Client: How can a nanobody cover a patch of greasy side chains while satisfying the polar backbone beside it? My target is an ester cyclase from the Terrabacteria group, possibly just one domain.

Target: MAQQLAAFDPFHLKVEEMIGEGDRVTVRLTMSGVNSGSHPRMPEPTHRSFTVEAIFILTLREGKISEMRAVSDRLGLFLQLGWDWPEVD

Starting nanobody: QVQLQESGGGLVQPGGSLRLSCAASGTILSILAMGWYRQAPGKERELVASILVLSFRNYAESVEGRFTISRDNVKNTLYLQMNSLKPEDTAMYYCRDYTDDSWGQGTQVTVSS

The predicted pose of the binder on its target:
Amino acid sequence: MAQQLAAFDPFHLKVEEMIGEGDRVTVRLTMSGVNSGSHPRMPEPTHRSFTVEAIFILTLREGKISEMRAVSDRLGLFLQLGWDWPEVD
Amino acid sequence: QVQLQESGGGLVQPGGSLRLSCAASGTILSILAMGWYRQAPGKERELVASILVLSFRNYAESVEGRFTISRDNVKNTLYLQMNSLKPEDTAMYYCRDYTDDSWGQGTQVTVSS
């Protein structure tokens, strides 16, 4: 029985909204998935699910993305997955 | 409708290298989350590597350190650099766009002496 699953499987994105202005598009999306496999940060998968949001500002040039900036809820991700937050000791 | 076209597969000796490409069209959002899967004969399709937003990369344990996923935002193309190939890496490799659960047709990688 080979159980070499990737750390986040399944993994889904849902585009919640897009707002355009000039050569920029802001995308708000929801990321969801399950910690099904080993990850260097969490070798023992927790099998917990997560749902977190992210916001991207995309700069377009000639119809293609030329720059991307983003903010995402990394703390919410760790808490939902049951991953320990790094200690600063 | 997202369309994904894989290329770069082939026959290679153990220890060799290949670079797979997946050209995405039909949306600019594909580059936000894409991945490579593989399926060997008689086995289930498995995730090999994915690249998620903010360059968060996710690899199967069996390929970590040997395979590198990357993307070219200008060409809207996903890459998988495969080094130190082993016979166990023999499989059909598929590209996936997570934003609408699209798949490519696959490219065959065969590692044999």

Consultant: It needs both close packing and well-placed hydrogen bonds. Every structure here is a model, and each effect on binding comes from a computed interface score rather than an experiment. Numbering runs sequentially along each chain, not by an antibody scheme. Each step edits the nanobody and is compared with the current lead.

Client: Take I28D with N58V. In CDR1, Ile28 packs against target Leu60 and Ile65. In CDR2, Asn58 touches target Ala6 and hydrogen-bonds to the Ala7 backbone.

Consultant: The pair ranks lower, with no reliable pose. Aspartate brings charge to a greasy spot and valine's side chain cannot hydrogen-bond, so either could be responsible.

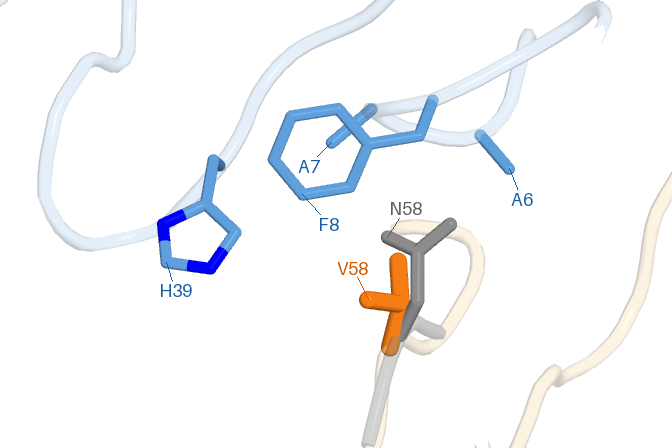
N58V overlaid on the earlier pose near target Ala6, Ala7 and Phe8, with the old side chain gray, the new orange and target residues blue. Dashes in these pictures mark polar contacts in a single prediction; the description keeps to bonds found in a majority of the models.

Client: What about L52W with N58F? Leu52, in CDR2, rests on target Phe11, and Asn58 bonds to the target backbone.

Consultant: Predicted affinity is lower, and the placement is uncertain. Two large rings may crowd the interface, but their effects cannot be separated.

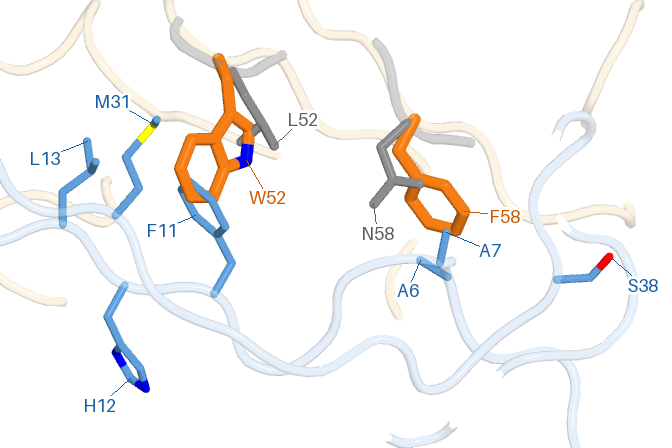
L52W and N58F overlaid on the earlier pose, near target Ala6, Ala7 and Phe11.

Client: Tyr98, in CDR3, also lies against target Phe11. How does Y98P fare?

Consultant: It is expected to hurt. No dependable pose emerges, perhaps because proline removes an aromatic partner for Phe11 and constrains the loop.

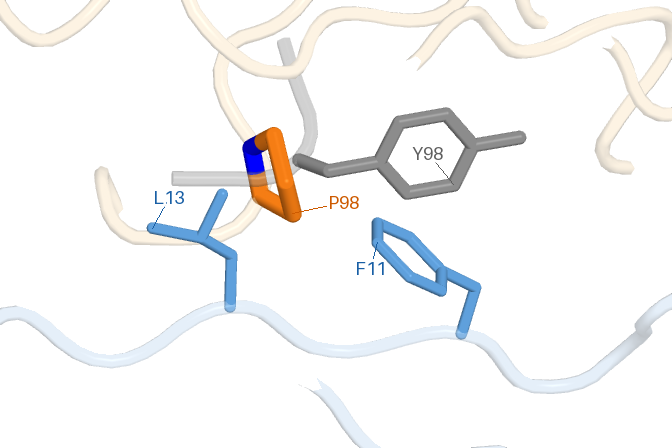
Y98P near target Phe11 and Leu13.

Client: And L52F with N58G, at those same contacts with target Phe11, Ala6 and Ala7?

Consultant: That variant is inferior by the score and has no clear docking position. Glycine gives up the side-chain hydrogen bond, while phenylalanine may fit poorly where leucine sits.

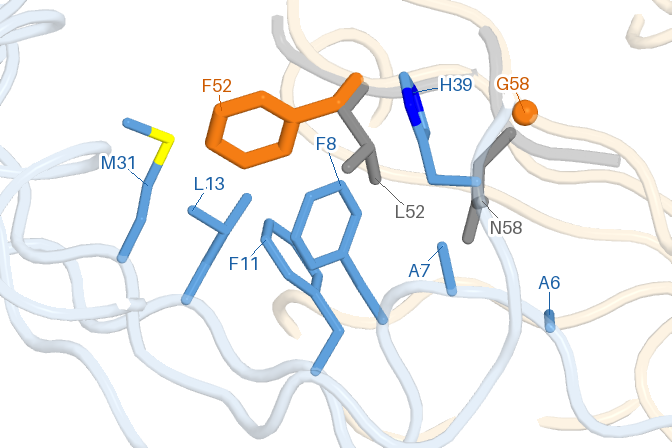
L52F and N58G overlaid on the earlier pose, near target Ala6, Ala7 and Phe11.

Client: Tyr59, in CDR2, has no steady contact with the target. What does Y59I do?

Consultant: The modelled interface improves, making this the current lead. Ile59 packs against target Gln3 and forms backbone-to-backbone hydrogen bonds with Gln4 and Ala6. Beta-branched residues favor extended backbone, which may help it pair with the target's N-terminal segment like a neighboring strand.

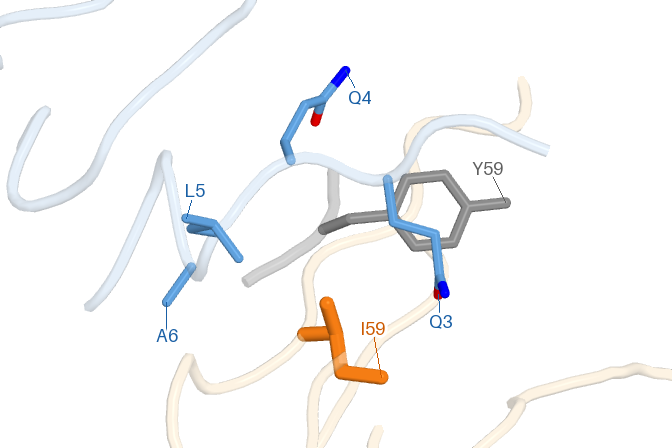
Y59I beside target Gln3, Gln4, Leu5 and Ala6.

Client: With Ile59 in place, what about N58L? Asn58 still touches target Ala6 and bonds to Ala7.

Consultant: It ranks far lower, without a trustworthy pose. Leucine is close to asparagine in size and shape, so the missing polar amide is the likely cause.

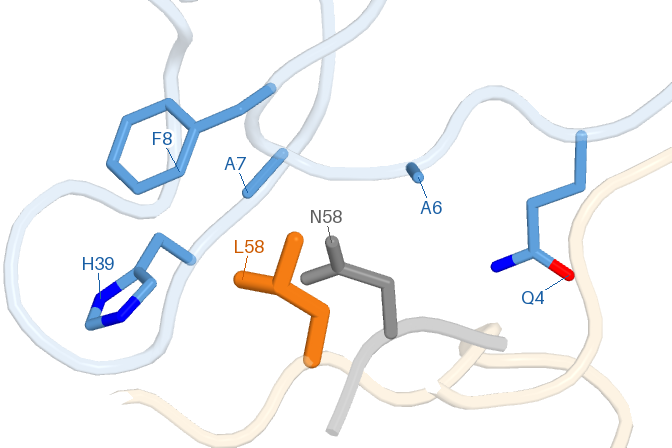
N58L near target Ala6, Ala7 and Phe8.

Client: Leu29, in CDR1, packs against target Met18. How about L29P?

Consultant: The modelled interface deteriorates. Pro29 only grazes target Leu58 and Ile65, and the backbone hydrogen bond from framework Val74 to target Lys64 disappears. Proline probably lacks the reach for Met18 and may shift the loop.

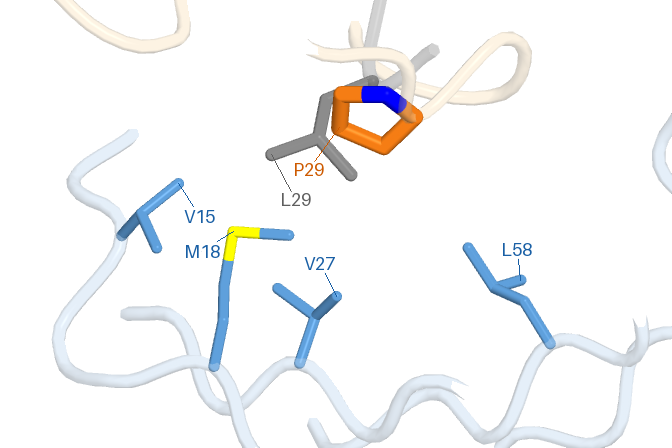
L29P near target Val15, Met18 and Leu58.

Client: What happens when N58Y replaces the asparagine that bonds to target Ala7?

Consultant: Predicted affinity drops, and the pose is unresolved. Tyrosine can hydrogen-bond, but its hydroxyl sits beyond a rigid ring, probably too far out for that backbone.

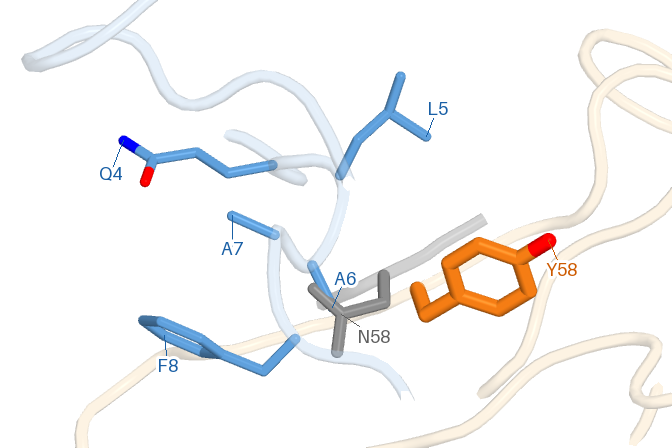
N58Y near target Ala6, Ala7 and Phe8.

Client: And L29F, changing the leucine that meets target Met18?

Consultant: This is far inferior by the score, with no convincing pose. Taken with the proline result, it suggests a space that suits leucine's shape, where being hydrophobic is not enough.

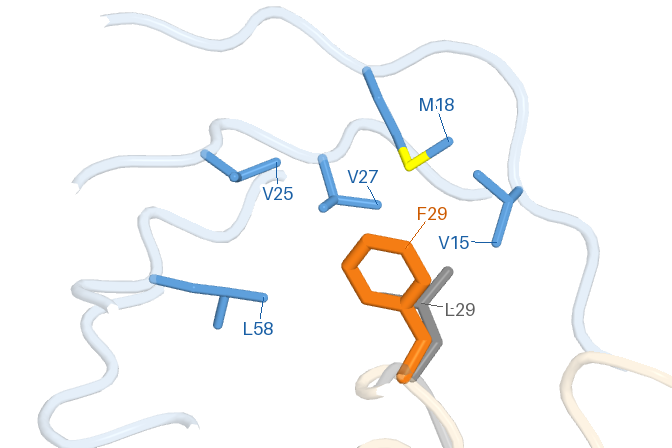
L29F near target Val15, Met18 and Val27.

Client: How does L52Y do on its own, where leucine contacts target Phe11?

Consultant: It ranks lower and cannot be placed reliably. Every aromatic tried here fares poorly, which hints at limited room, though only tyrosine is tested alone.

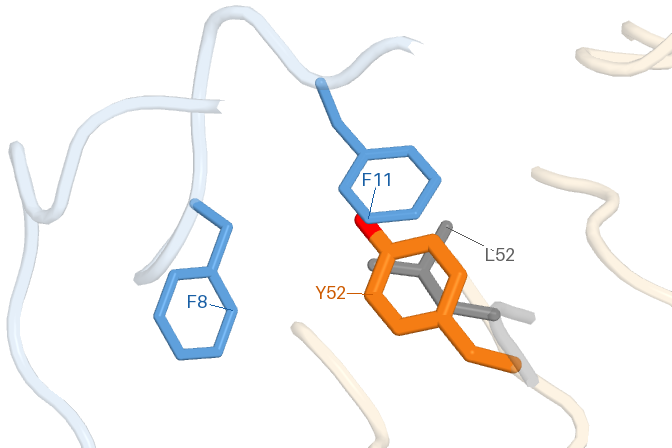
L52Y near target Phe8 and Phe11.

Client: Tyr98 is another partner of target Phe11. What about Y98L?

Consultant: Predicted affinity is much lower, and no stable placement appears. Leucine keeps hydrophobic character, so tyrosine's flat ring or hydroxyl probably supplies something it cannot.

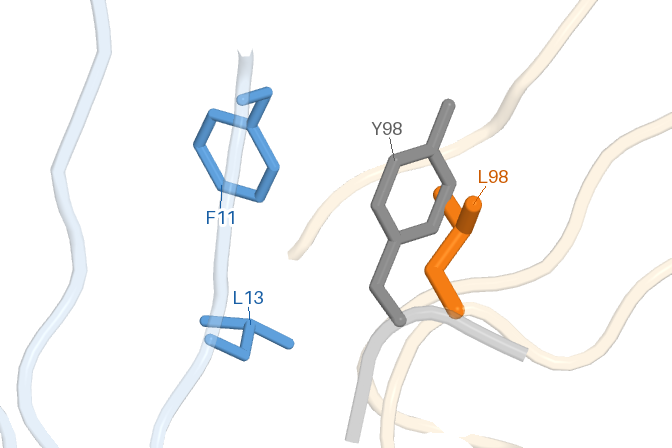
Y98L near target Phe11 and Leu13.

Client: Consider N58F with I59L. Asn58 bonds to target Ala7, while Ile59 touches Gln3 and pairs with the Gln4 and Ala6 backbone.

Consultant: Together they are expected to hurt, and the pose is doubtful. Losing the amide could be enough, so this says little about leucine at 59.

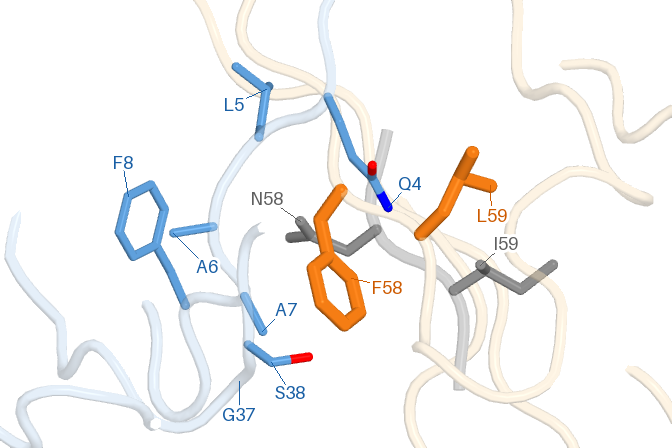
N58F and I59L near target Gln4, Ala6 and Ala7.

Client: What about A33G with I59Y? Ala33, in CDR1, only brushes target Leu13, and Ile59 lies along the target's N-terminal segment.

Consultant: The combination is inferior by the score, lacking a credible pose. Restoring tyrosine undoes the earlier gain, which may explain it. Glycine's own effect is unknown.

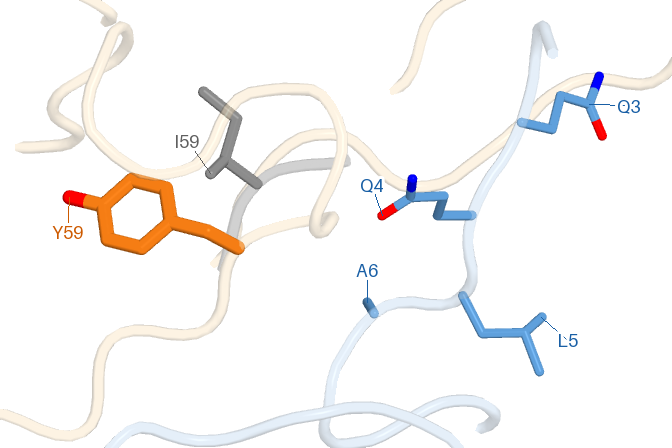
I59Y beside target Gln3, Gln4, Leu5 and Ala6.

Client: And Y98S, replacing the ring that rests on target Phe11?

Consultant: It ranks lower, with the binding position unsettled. A hydroxyl on a short side chain does not stand in for tyrosine. Along with proline and leucine, that points to the ring mattering.

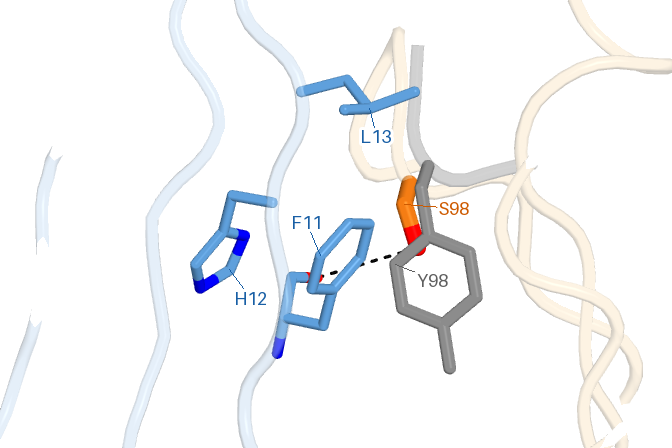
Y98S near target Phe11, His12 and Leu13.

Client: Val53, in CDR2, packs against target Met31 and Phe56. What does V53P do?

Consultant: Predicted affinity is higher, so V53P joins Y59I in the current lead. Pro53 keeps both contacts and also reaches target Phe11 and Leu13. Its compact ring seems to nestle into this hydrophobic cluster and may steady the loop.

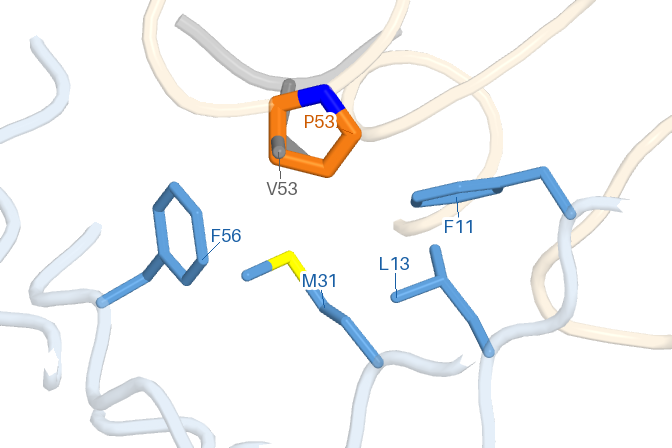
V53P among target Phe11, Leu13, Met31 and Phe56.

Client: How about F56Y with N58Q? The nanobody's own Phe56, in CDR2, touches target Phe8 and Leu77. Asn58 now contacts target Ala6 and bonds to the backbone of Ala7 and Phe8.

Consultant: The modelled interface improves greatly, and both edits enter the current lead. Tyr56 packs against target Gln4, Phe8 and His39. Gln58 keeps the hydrogen bonds and the Ala6 contact, and adds packing against Phe8. Nanobody Arg57 gains contacts with target Met1 and Gln3 and a backbone bond to Gln4, while nanobody Leu54 loses target Ser72.

Unlike the other replacements at 58, glutamine retains an amide, which plausibly explains why it fits. Tyrosine's hydroxyl may suit its partly polar neighbors. Neither edit is tested alone, so the credit belongs to the pair.

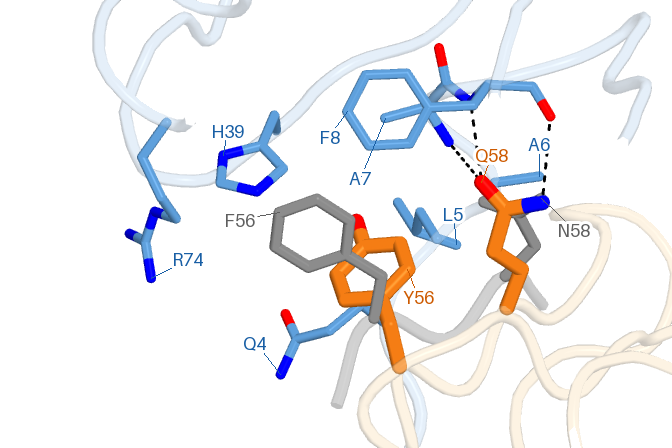
F56Y and N58Q near target Gln4, Ala6, Ala7, Phe8 and His39.

Client: Leu54, in CDR2, packs against target Phe56. What about L54I?

Consultant: It ranks about the same, so the current lead stays. Ile54 makes only glancing contact with target Phe56, Ala70 and Ser72. Several light contacts may offset one firmer one.

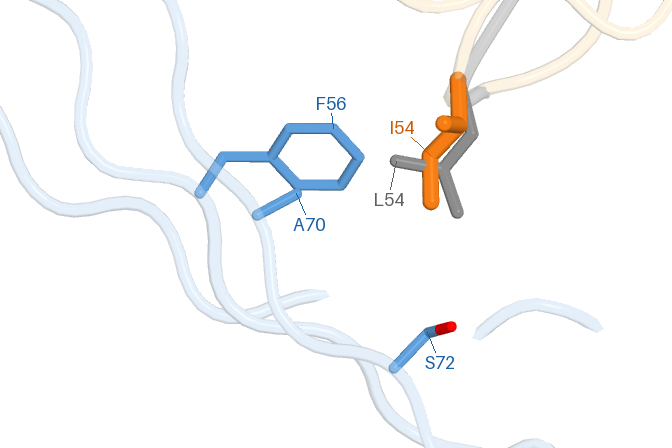
L54I near target Phe56, Ala70 and Ser72.

Client: And I28M, where isoleucine meets target Leu60 and Ile65?

Consultant: Predicted affinity is essentially unchanged, and the edit is not kept. Met28 touches the same residues, although nanobody Leu29 loses a contact with target Val15. This spot appears to accept either hydrophobic shape.

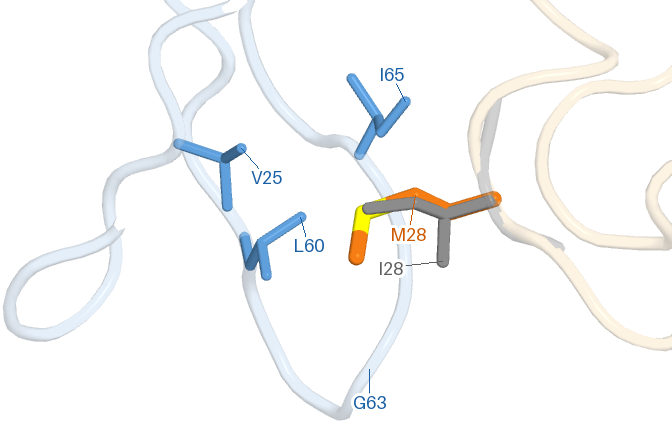
I28M near target Leu60 and Ile65.

Client: Arg57 touches target Met1 and Gln3 and bonds backbone-to-backbone with Gln4. How does R57V compare?

Consultant: It is level by the score and is not adopted. Val57 preserves those interactions. Nanobody Ile51 picks up target Met1, while Ile59 loses target Leu5. The backbone probably matters more here than arginine's charge.

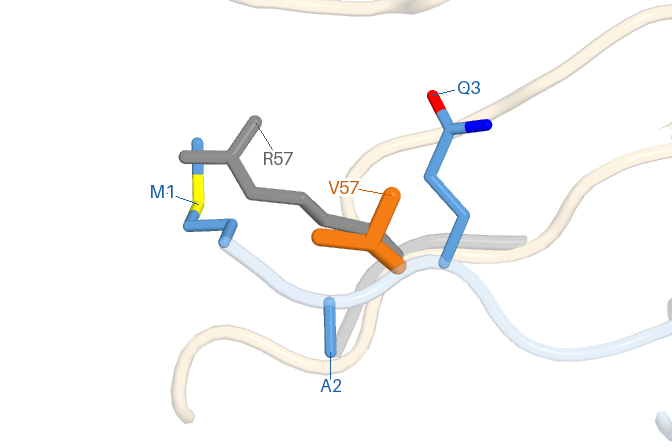
R57V near target Met1, Ala2 and Gln3.

Client: Which design is best overall?

Consultant: The one carrying V53P, F56Y, N58Q and Y59I, all in CDR2. It ranks far higher than the start, and its interface is predicted with confidence.

Final nanobody: QVQLQESGGGLVQPGGSLRLSCAASGTILSILAMGWYRQAPGKERELVASILPLSYRQIAESVEGRFTISRDNVKNTLYLQMNSLKPEDTAMYYCRDYTDDSWGQGTQVTVSS

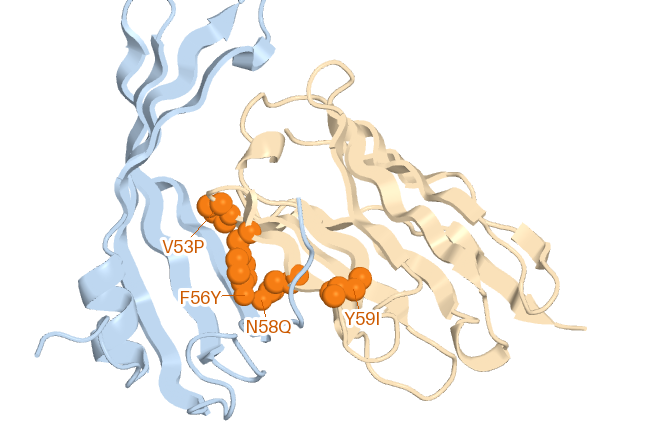
The final complex, with the target pale blue, the nanobody pale orange and the changed side chains as orange spheres.

Client: So what does this target want from a binder?

Consultant: The predictions favor well-fitted hydrophobic side chains over its strands. That means isoleucine or methionine at nanobody position 28 against target Leu60 and Ile65, and leucine at 29 against target Val15 and Met18. Nanobody Ile31 and Leu32, both untested, cover target Ile65, Met68 and Phe56. Around target Phe11, the preferred nanobody residues are Leu52, Pro53 and aromatic Tyr98, while position 54 accepts leucine or isoleucine.

Along the target's N-terminal segment, the predictions favor backbone pairing through nanobody positions 57 and 59, with isoleucine at 59 and some freedom at 57. Position 58 calls for an amide that bonds to the backbone of target Ala7 and Phe8, and the best-ranked version is glutamine accompanied by Tyr56.

The models argue against rings at 52, proline or phenylalanine at 29, removing the ring at 98, and giving up the amide at 58. Charge at 28 is also suspect, though it is never tested alone.